# Substitutions in a minibinder against UDP-3-O-acyl-N-acetylglucosamine deacetylase

The target is UDP-3-O-acyl-N-acetylglucosamine deacetylase.

Target sequence: MIKQRTLKRIVQATGVGLHTGKKVTLTLRPAPANTGVIYRRTDLNPPVDFPADAKSVRDTMLCTCLVNEHDVRISTVEHLNAALAGLGIDNIVIEVNAPEIPIMDGSAAPFVYLLLDAGYRRVELRQEICSH

Starting binder sequence: SEEENREADALLDEMEDVRQEAKDTGDPRLIRRLRRLLERLEGYPEWIEYIRREDGVKYEIWKYLRKDATKIIRAAQ

Predicted structure:
Amino acid sequence: MIKQRTLKRIVQATGVGLHTGKKVTLTLRPAPANTGVIYRRTDLNPPVDFPADAKSVRDTMLCTCLVNEHDVRISTVEHLNAALAGLGIDNIVIEVNAPEIPIMDGSAAPFVYLLLDAGYRRVELRQEICSH
Amino acid sequence: SEEENREADALLDEMEDVRQEAKDTGDPRLIRRLRRLLERLEGYPEWIEYIRREDGVKYEIWKYLRKDATKIIRAAQ
Repeated sequence: MIKQRTLKRIVQATGVGLHTGKKVTLTLRPAPANTGVIYRRTDLNPPVDFPADAKSVRDTMLCTCLVNEHDVRISTVEHLNAALAGLGIDNIVIEVNAPEIPIMDGSAAPFVYLLLDAGYRRVELRQEICSH
Repeated sequence: SEEENREADALLDEMEDVRQEAKDTGDPRLIRRLRRLLERLEGYPEWIEYIRREDGVKYEIWKYLRKDATKIIRAAQ
């Protein structure tokens, strides 16, 4: 039986967007098993979701972004993705009110600290019976 | 060695879980277990140096957990 991880509670942080230079609010939300990592731009109406999968990733000279099927983008995801991978967070919704994740100190460390401070819990993946 | 690294990685994962539960509950048994995990991980200096050089994210996790565990243990004394 495989147990996935998600956050214990909602947490928020504020930082500066690398590309805009403006204040960005980041909200991290727990999510059910098998949700995966979902980025959400709440500055758009309606909000736009970006599953963090390999085929959506685009690297530029300045940052990594996720692109959806309509060429809508969210930028500067590389450090938060690294922190999530390092902590083994499987299920999370990541909301920002901007086209980018805040740069923070330019590393994964602030995100590692934010996630560890929020805490995480394990959730059951699914029943084997449904697969037989 | 690869075996020692796997052992240290498993201890780090357990330390994350025990730290959260000890912090939430204040259970003296969990605080003592947290202390033992901290002592064991500090006994892997080659692993600590390896993650510092090659896995910066894991090194940041280790530093945070060491600091927070130390704080929890001292508060219980």

Every structure and binding outcome described here is a computed prediction, not a measurement.

## E60W

Problem: The starting binder is the first incumbent, the design to beat. What happens when its E60, on helix 4, becomes tryptophan?

Solution: Predicted affinity is far lower. E60 rests against target A109 and Y113 and hydrogen-bonds to Y113. Tryptophan extends the contact to target S107 and A108 but loses the bond, and its large ring may fit poorly.

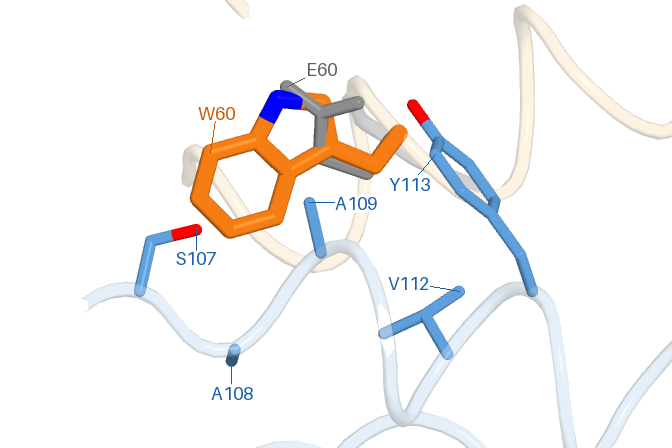
E60W near target A109 and Y113, with the old side chain gray, the new one orange and target residues blue. These views use one predicted model apiece and draw its polar contacts as dashes; the text counts only contacts that most of the models share.

## E60L

Problem: How does leucine fare in place of binder E60?

Solution: It ranks far worse than the incumbent. Leucine keeps target A109 and Y113 as neighbors and adds V112, but cannot hydrogen-bond to Y113. Extra hydrophobic contact is apparently not enough.

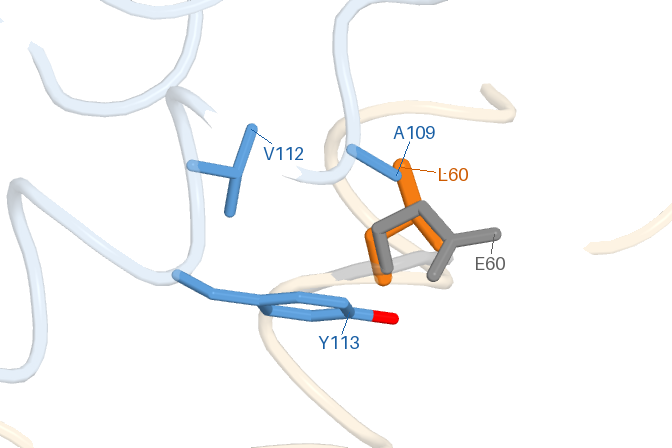
E60L beside target A109, V112 and Y113.

## I61L

Problem: Binder I61, also on helix 4, becomes its isomer leucine. What follows?

Solution: The design ranks far worse. Isoleucine lies against target G86, L87 and L116. With leucine, the binder cannot be placed reliably, so there are no new contacts to explain the result.

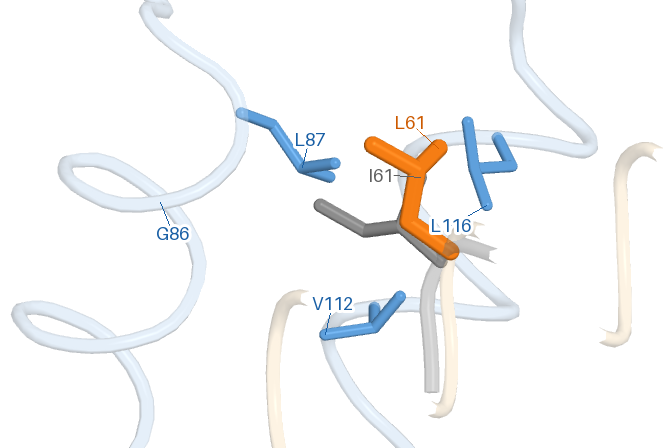
I61L with target G86, L87, V112 and L116.

## E60A

Problem: What does shortening binder E60 to alanine do?

Solution: Predicted affinity is higher, and E60A is carried forward. Alanine gives up the hydrogen bond to target Y113 yet touches A109, V112 and Y113, while binder I61 also gains contact with target V112. A methyl group may let these surfaces settle together in a way that leucine and tryptophan do not.

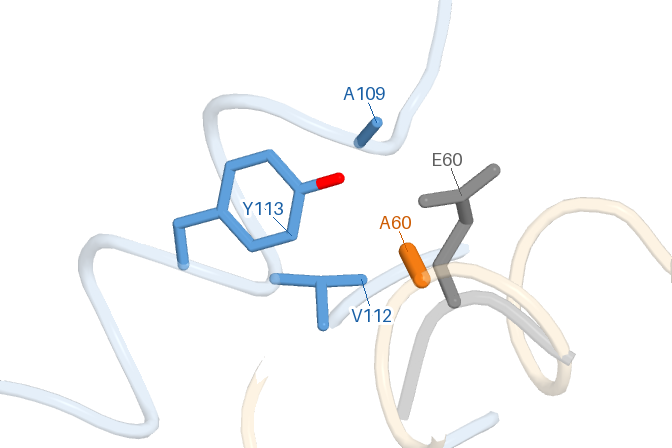
E60A facing target A109, V112 and Y113.

## D13E

Problem: On helix 1, binder D13 lengthens to glutamate. How does the design compare?

Solution: It ranks about level with the incumbent, which stays. Aspartate has no lasting partner on the target, and glutamate only grazes target R5, probably too lightly to matter.

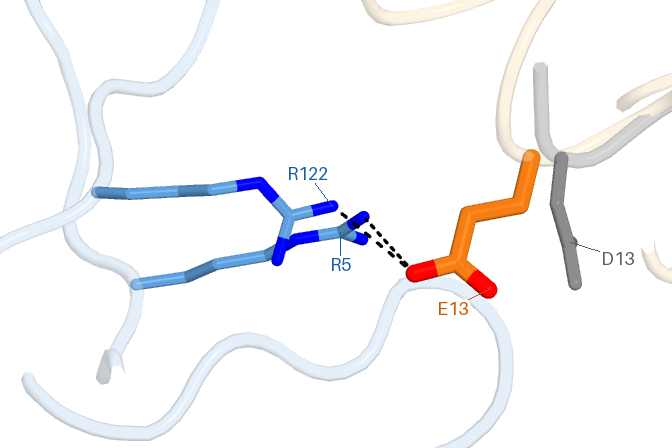
D13E near target R5 and R122.

## D24E

Problem: What does the same lengthening do at binder D24, further along helix 1?

Solution: Predicted affinity is essentially unchanged, and D24 remains. Either acid forms a salt bridge with K8 in a target loop, whose flexible side chain may absorb the difference in length.

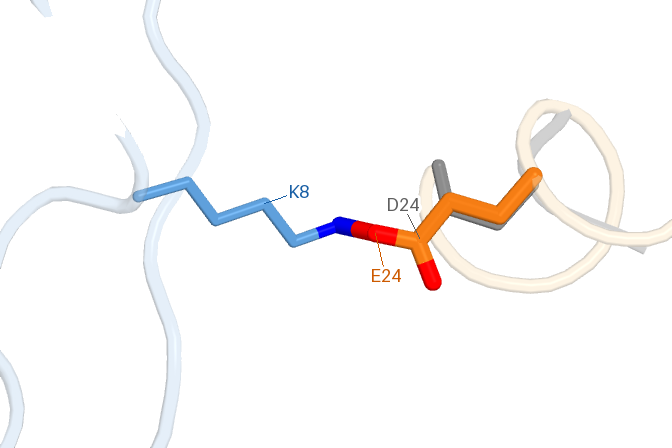
D24E beside target K8.

## A60M

Problem: Methionine replaces the incumbent's A60. Where does this design rank?

Solution: It ranks far worse. Methionine still meets target A109 and V112 but loses Y113, and binder I61 parts from target V112. As with leucine and tryptophan, a large hydrophobic side chain seems to disturb the fit of helix 4.

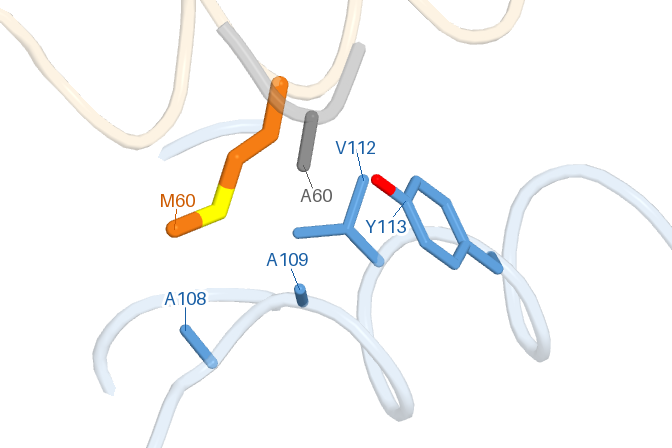
A60M with target A108, A109, V112 and Y113.

## E16M

Problem: What happens when methionine replaces binder E16 on helix 1?

Solution: The design ranks better and becomes the incumbent, carrying E16M/E60A. Glutamate lies against target L116 and Y120 and hydrogen-bonds to Y120. Methionine lies against target L87 and Y120, with a backbone hydrogen bond to Y120. This largely nonpolar patch plausibly prefers an uncharged side chain.

Other contacts shift too. Binder D13 gains a salt bridge to target R5, and binder Y64 a hydrogen bond to target D117. Binder I61 trades target V112 and L116 for G86, while binder D17 loses its hydrogen bond to target Y120.

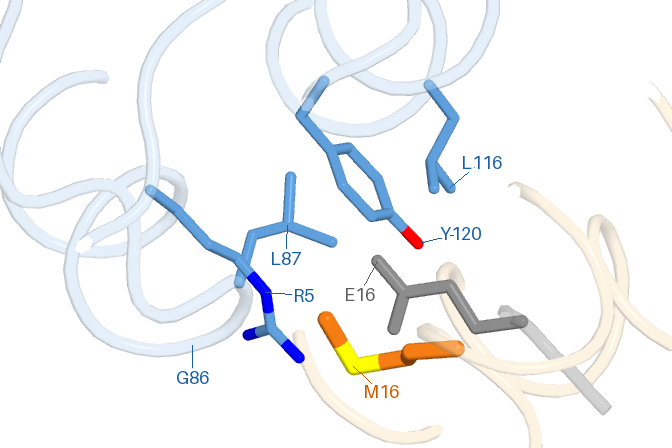
E16M among target R5, L87, L116 and Y120.

## Y64W

Problem: Binder Y64 on helix 4 becomes tryptophan. What is the effect?

Solution: The ranking hardly moves, so tyrosine stays. Both rings cover target Y113, L116 and D117. The hydrogen bond to D117 disappears and binder M16 gains contact with target R5. The aromatic surface may matter more here than the hydroxyl.

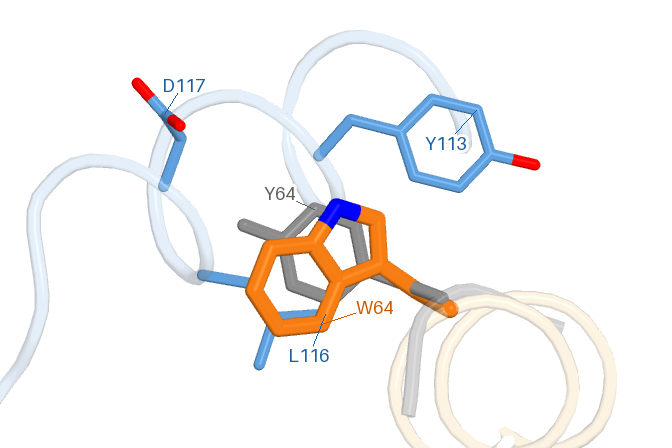
Y64W against target Y113, L116 and D117.

## M16D

Problem: How does aspartate compare with the incumbent's M16?

Solution: Predicted affinity is lower. Aspartate touches and hydrogen-bonds to target Y120 but loses L87, consistent with a patch that disfavors acids. Binder D13 also loses its salt bridge, and binder Q20 its packing against target G119 and Y120. New contacts from binder I61 and Y64 apparently do not compensate.

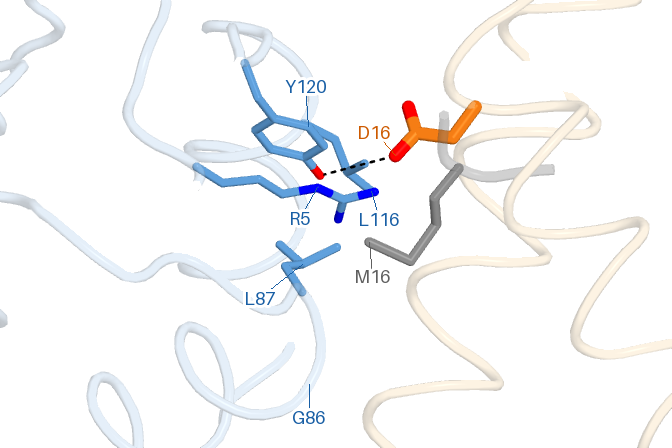
M16D among target R5, L87, L116 and Y120.

## D13E with E16M/E60A

Problem: With M16 now in the binder, how does D13E fare?

Solution: Again the design ranks about the same and is not kept. Aspartate already forms a salt bridge with target R5, and glutamate reaches R122 as well. Binder M16, however, loses its packing against target Y120, which may offset any benefit.

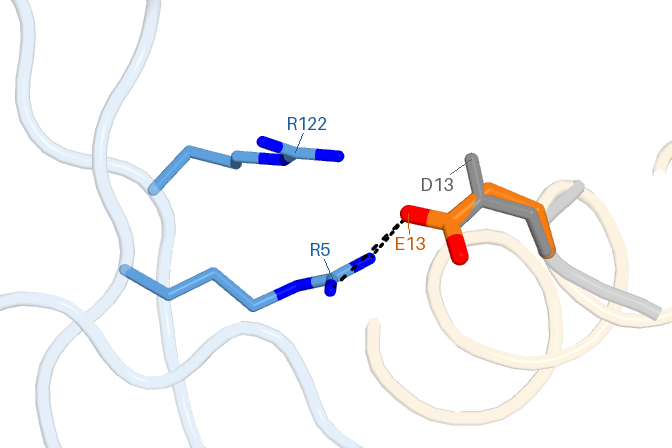
D13E facing target R5 and R122.

## I61R

Problem: What follows when binder I61 becomes a positively charged arginine?

Solution: Predicted affinity is similar, and isoleucine is retained. Arginine keeps the contact with target L87, perhaps through its nonpolar stem, but loses G86. Binder D13 loses its salt bridge, while binder M16 reaches target L116 and binder D17 and Y64 gain hydrogen bonds. These shifts may roughly cancel.

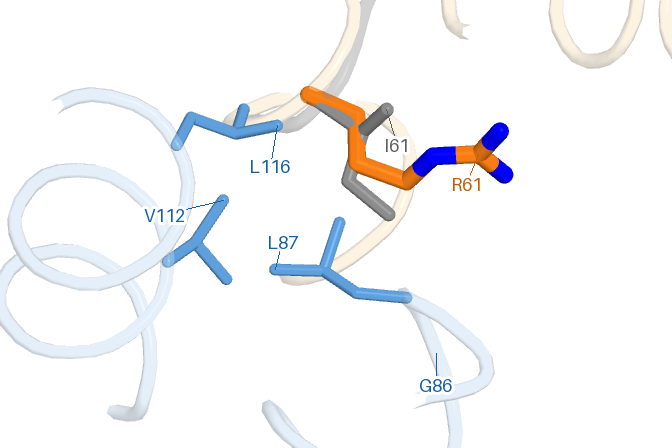
I61R near target G86, L87, V112 and L116.

## N5Y

Problem: Near the start of helix 1, binder N5 becomes tyrosine. What results?

Solution: There is no clear change in rank, and the incumbent stands. Neither residue has a persistent contact with the target. Elsewhere, binder D13 loses its bridge to target R5 and binder M16 its packing against target Y120, without evident cost.

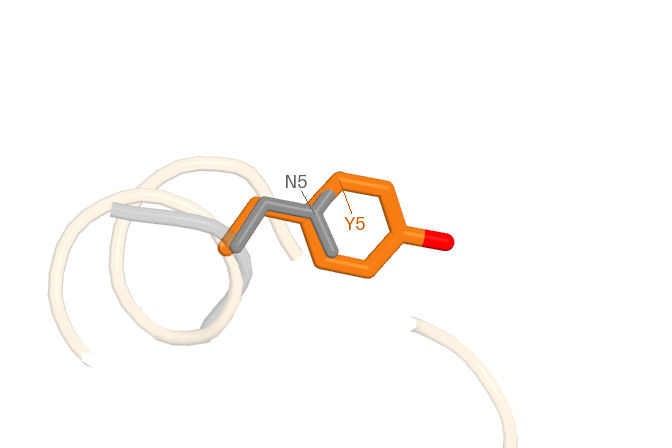
N5Y, with no target residue near enough to draw.

## R19M

Problem: How does methionine do in place of binder R19 on helix 1?

Solution: It ranks about equally and is not adopted. Arginine only brushes target L116 and Y120, and methionine only Y120, while binder M16 picks up target R5. Position 19 appears peripheral.

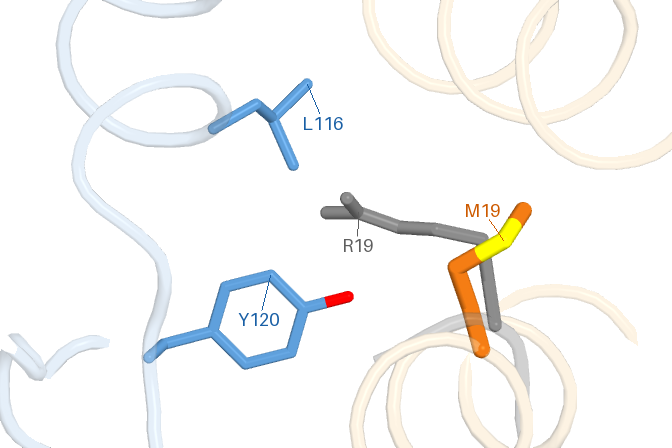
R19M beside target L116 and Y120.

## Q20Y

Problem: Tyrosine replaces the neighboring binder residue, Q20. What is the outcome?

Solution: Predicted affinity is much lower. Glutamine lies along target G119 and Y120 and hydrogen-bonds to the Y120 backbone. Tyrosine keeps those neighbors and adds target K8, but the bond is gone. Binder Y64 also loses its hydrogen bond to target D117, although binder D17 gains one to target Y120. The slim amide probably suits this stretch of backbone better than a ring does.

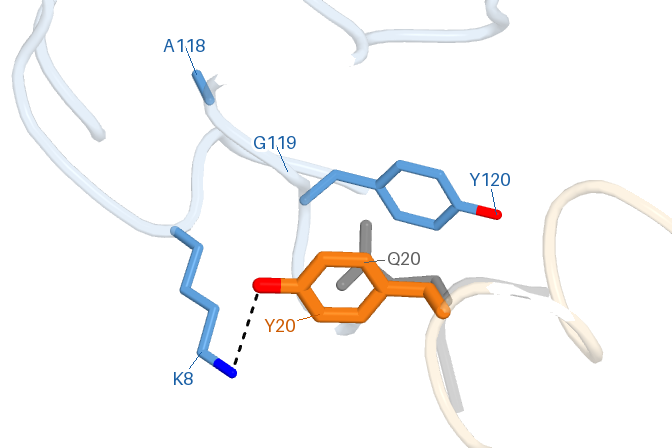
Q20Y with target K8, A118, G119 and Y120.

## I61V

Problem: What does trimming binder I61 to valine do?

Solution: The design ranks worse. Valine, one carbon smaller, still touches target L87 but no longer G86. That loss is at most a partial explanation, since arginine gives up the same contact without penalty.

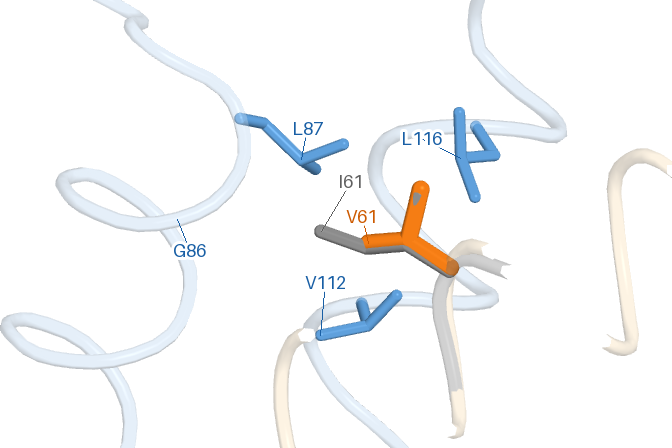
I61V near target G86, L87, V112 and L116.

## I61F

Problem: What if binder I61 becomes phenylalanine instead?

Solution: This design ranks far worse. The ring adds target V112 and L116 to the existing G86 and L87 contacts. Meanwhile binder M16 loses target L87, and binder Q20 its packing against target G119 and Y120. The rigid ring may make room for itself at the expense of helix 1.

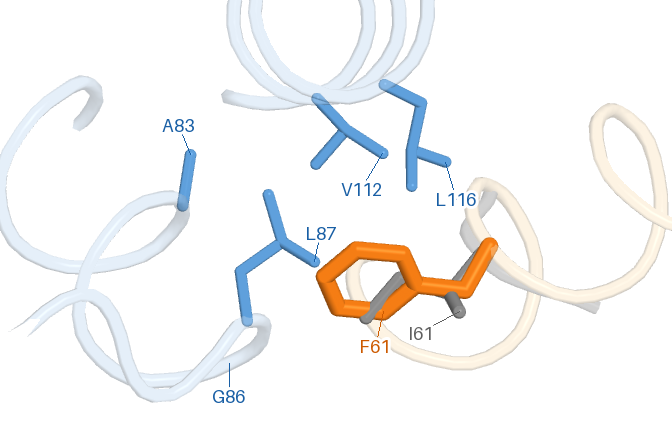
I61F among target A83, G86, L87, V112 and L116.

## A60E

Problem: Binder A60 reverts to glutamate, with M16 in place. How does it compare?

Solution: Predicted affinity is about the same, so alanine stays. Glutamate recovers the hydrogen bond to target Y113, keeps A109 and loses V112. Alanine's earlier advantage thus seems to depend on the rest of the binder.

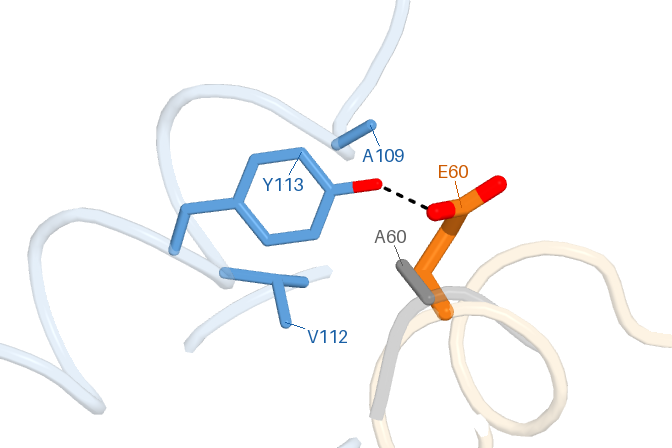
A60E facing target A109, V112 and Y113.

## D68K

Problem: On helix 4, binder D68 becomes lysine, reversing its charge. What happens?

Solution: Predicted affinity is higher, making this the new incumbent. Aspartate has no stable contact, whereas lysine lightly touches target D117. Replacing a negative charge with a positive one near that acid plausibly helps, even without a salt bridge.

Binder D17 also gains hydrogen bonds to target Y120, and binder Y64 bonds to the backbone of target D117. In exchange, binder Q20 loses contact with target G119, and binder I61 with target G86.

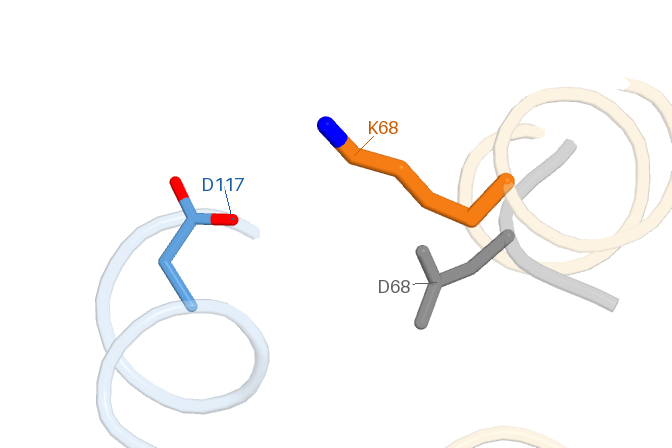
D68K near target D117.

## E16M/E60A/D68K

The best design overall carries E16M/E60A/D68K. It ranks far better than the starting binder, and its interface is predicted with confidence.

Final sequence: SEEENREADALLDEMMDVRQEAKDTGDPRLIRRLRRLLERLEGYPEWIEYIRREDGVKYAIWKYLRKKATKIIRAAQ

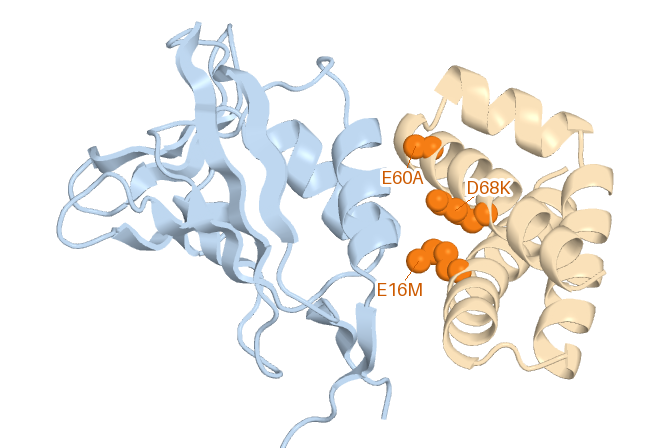
The final complex, with the target pale blue, the binder pale orange and the E16M/E60A/D68K side chains as orange spheres.

## What this target wants from a binder

On binder helix 1, the predictions favor nonpolar methionine over an acid at position 16, against target L87 and Y120, and glutamine over tyrosine at 20, bonded to the Y120 backbone. Acids supply the modelled salt bridges: binder D17 with target R5 and R122, and either aspartate or glutamate at 24 with target K8.

On helix 4, they favor alanine at 60 against target A109, V112 and Y113, though glutamate does about as well once binder M16 is present. Isoleucine suits 61, beside target L87, and only arginine matches it among the replacements tried. Position 64 accepts tyrosine or tryptophan over target Y113 and L116, and lysine is preferred to aspartate at 68. Binder V57 touches target A82, but alternatives there are untested.

The predictions argue against large hydrophobic residues at binder position 60, against leucine, valine or phenylalanine at 61, and against aspartate at 16 or tyrosine at 20. Several of these reach more of the target yet rank worse, so a new contact needs to be weighed against those it displaces.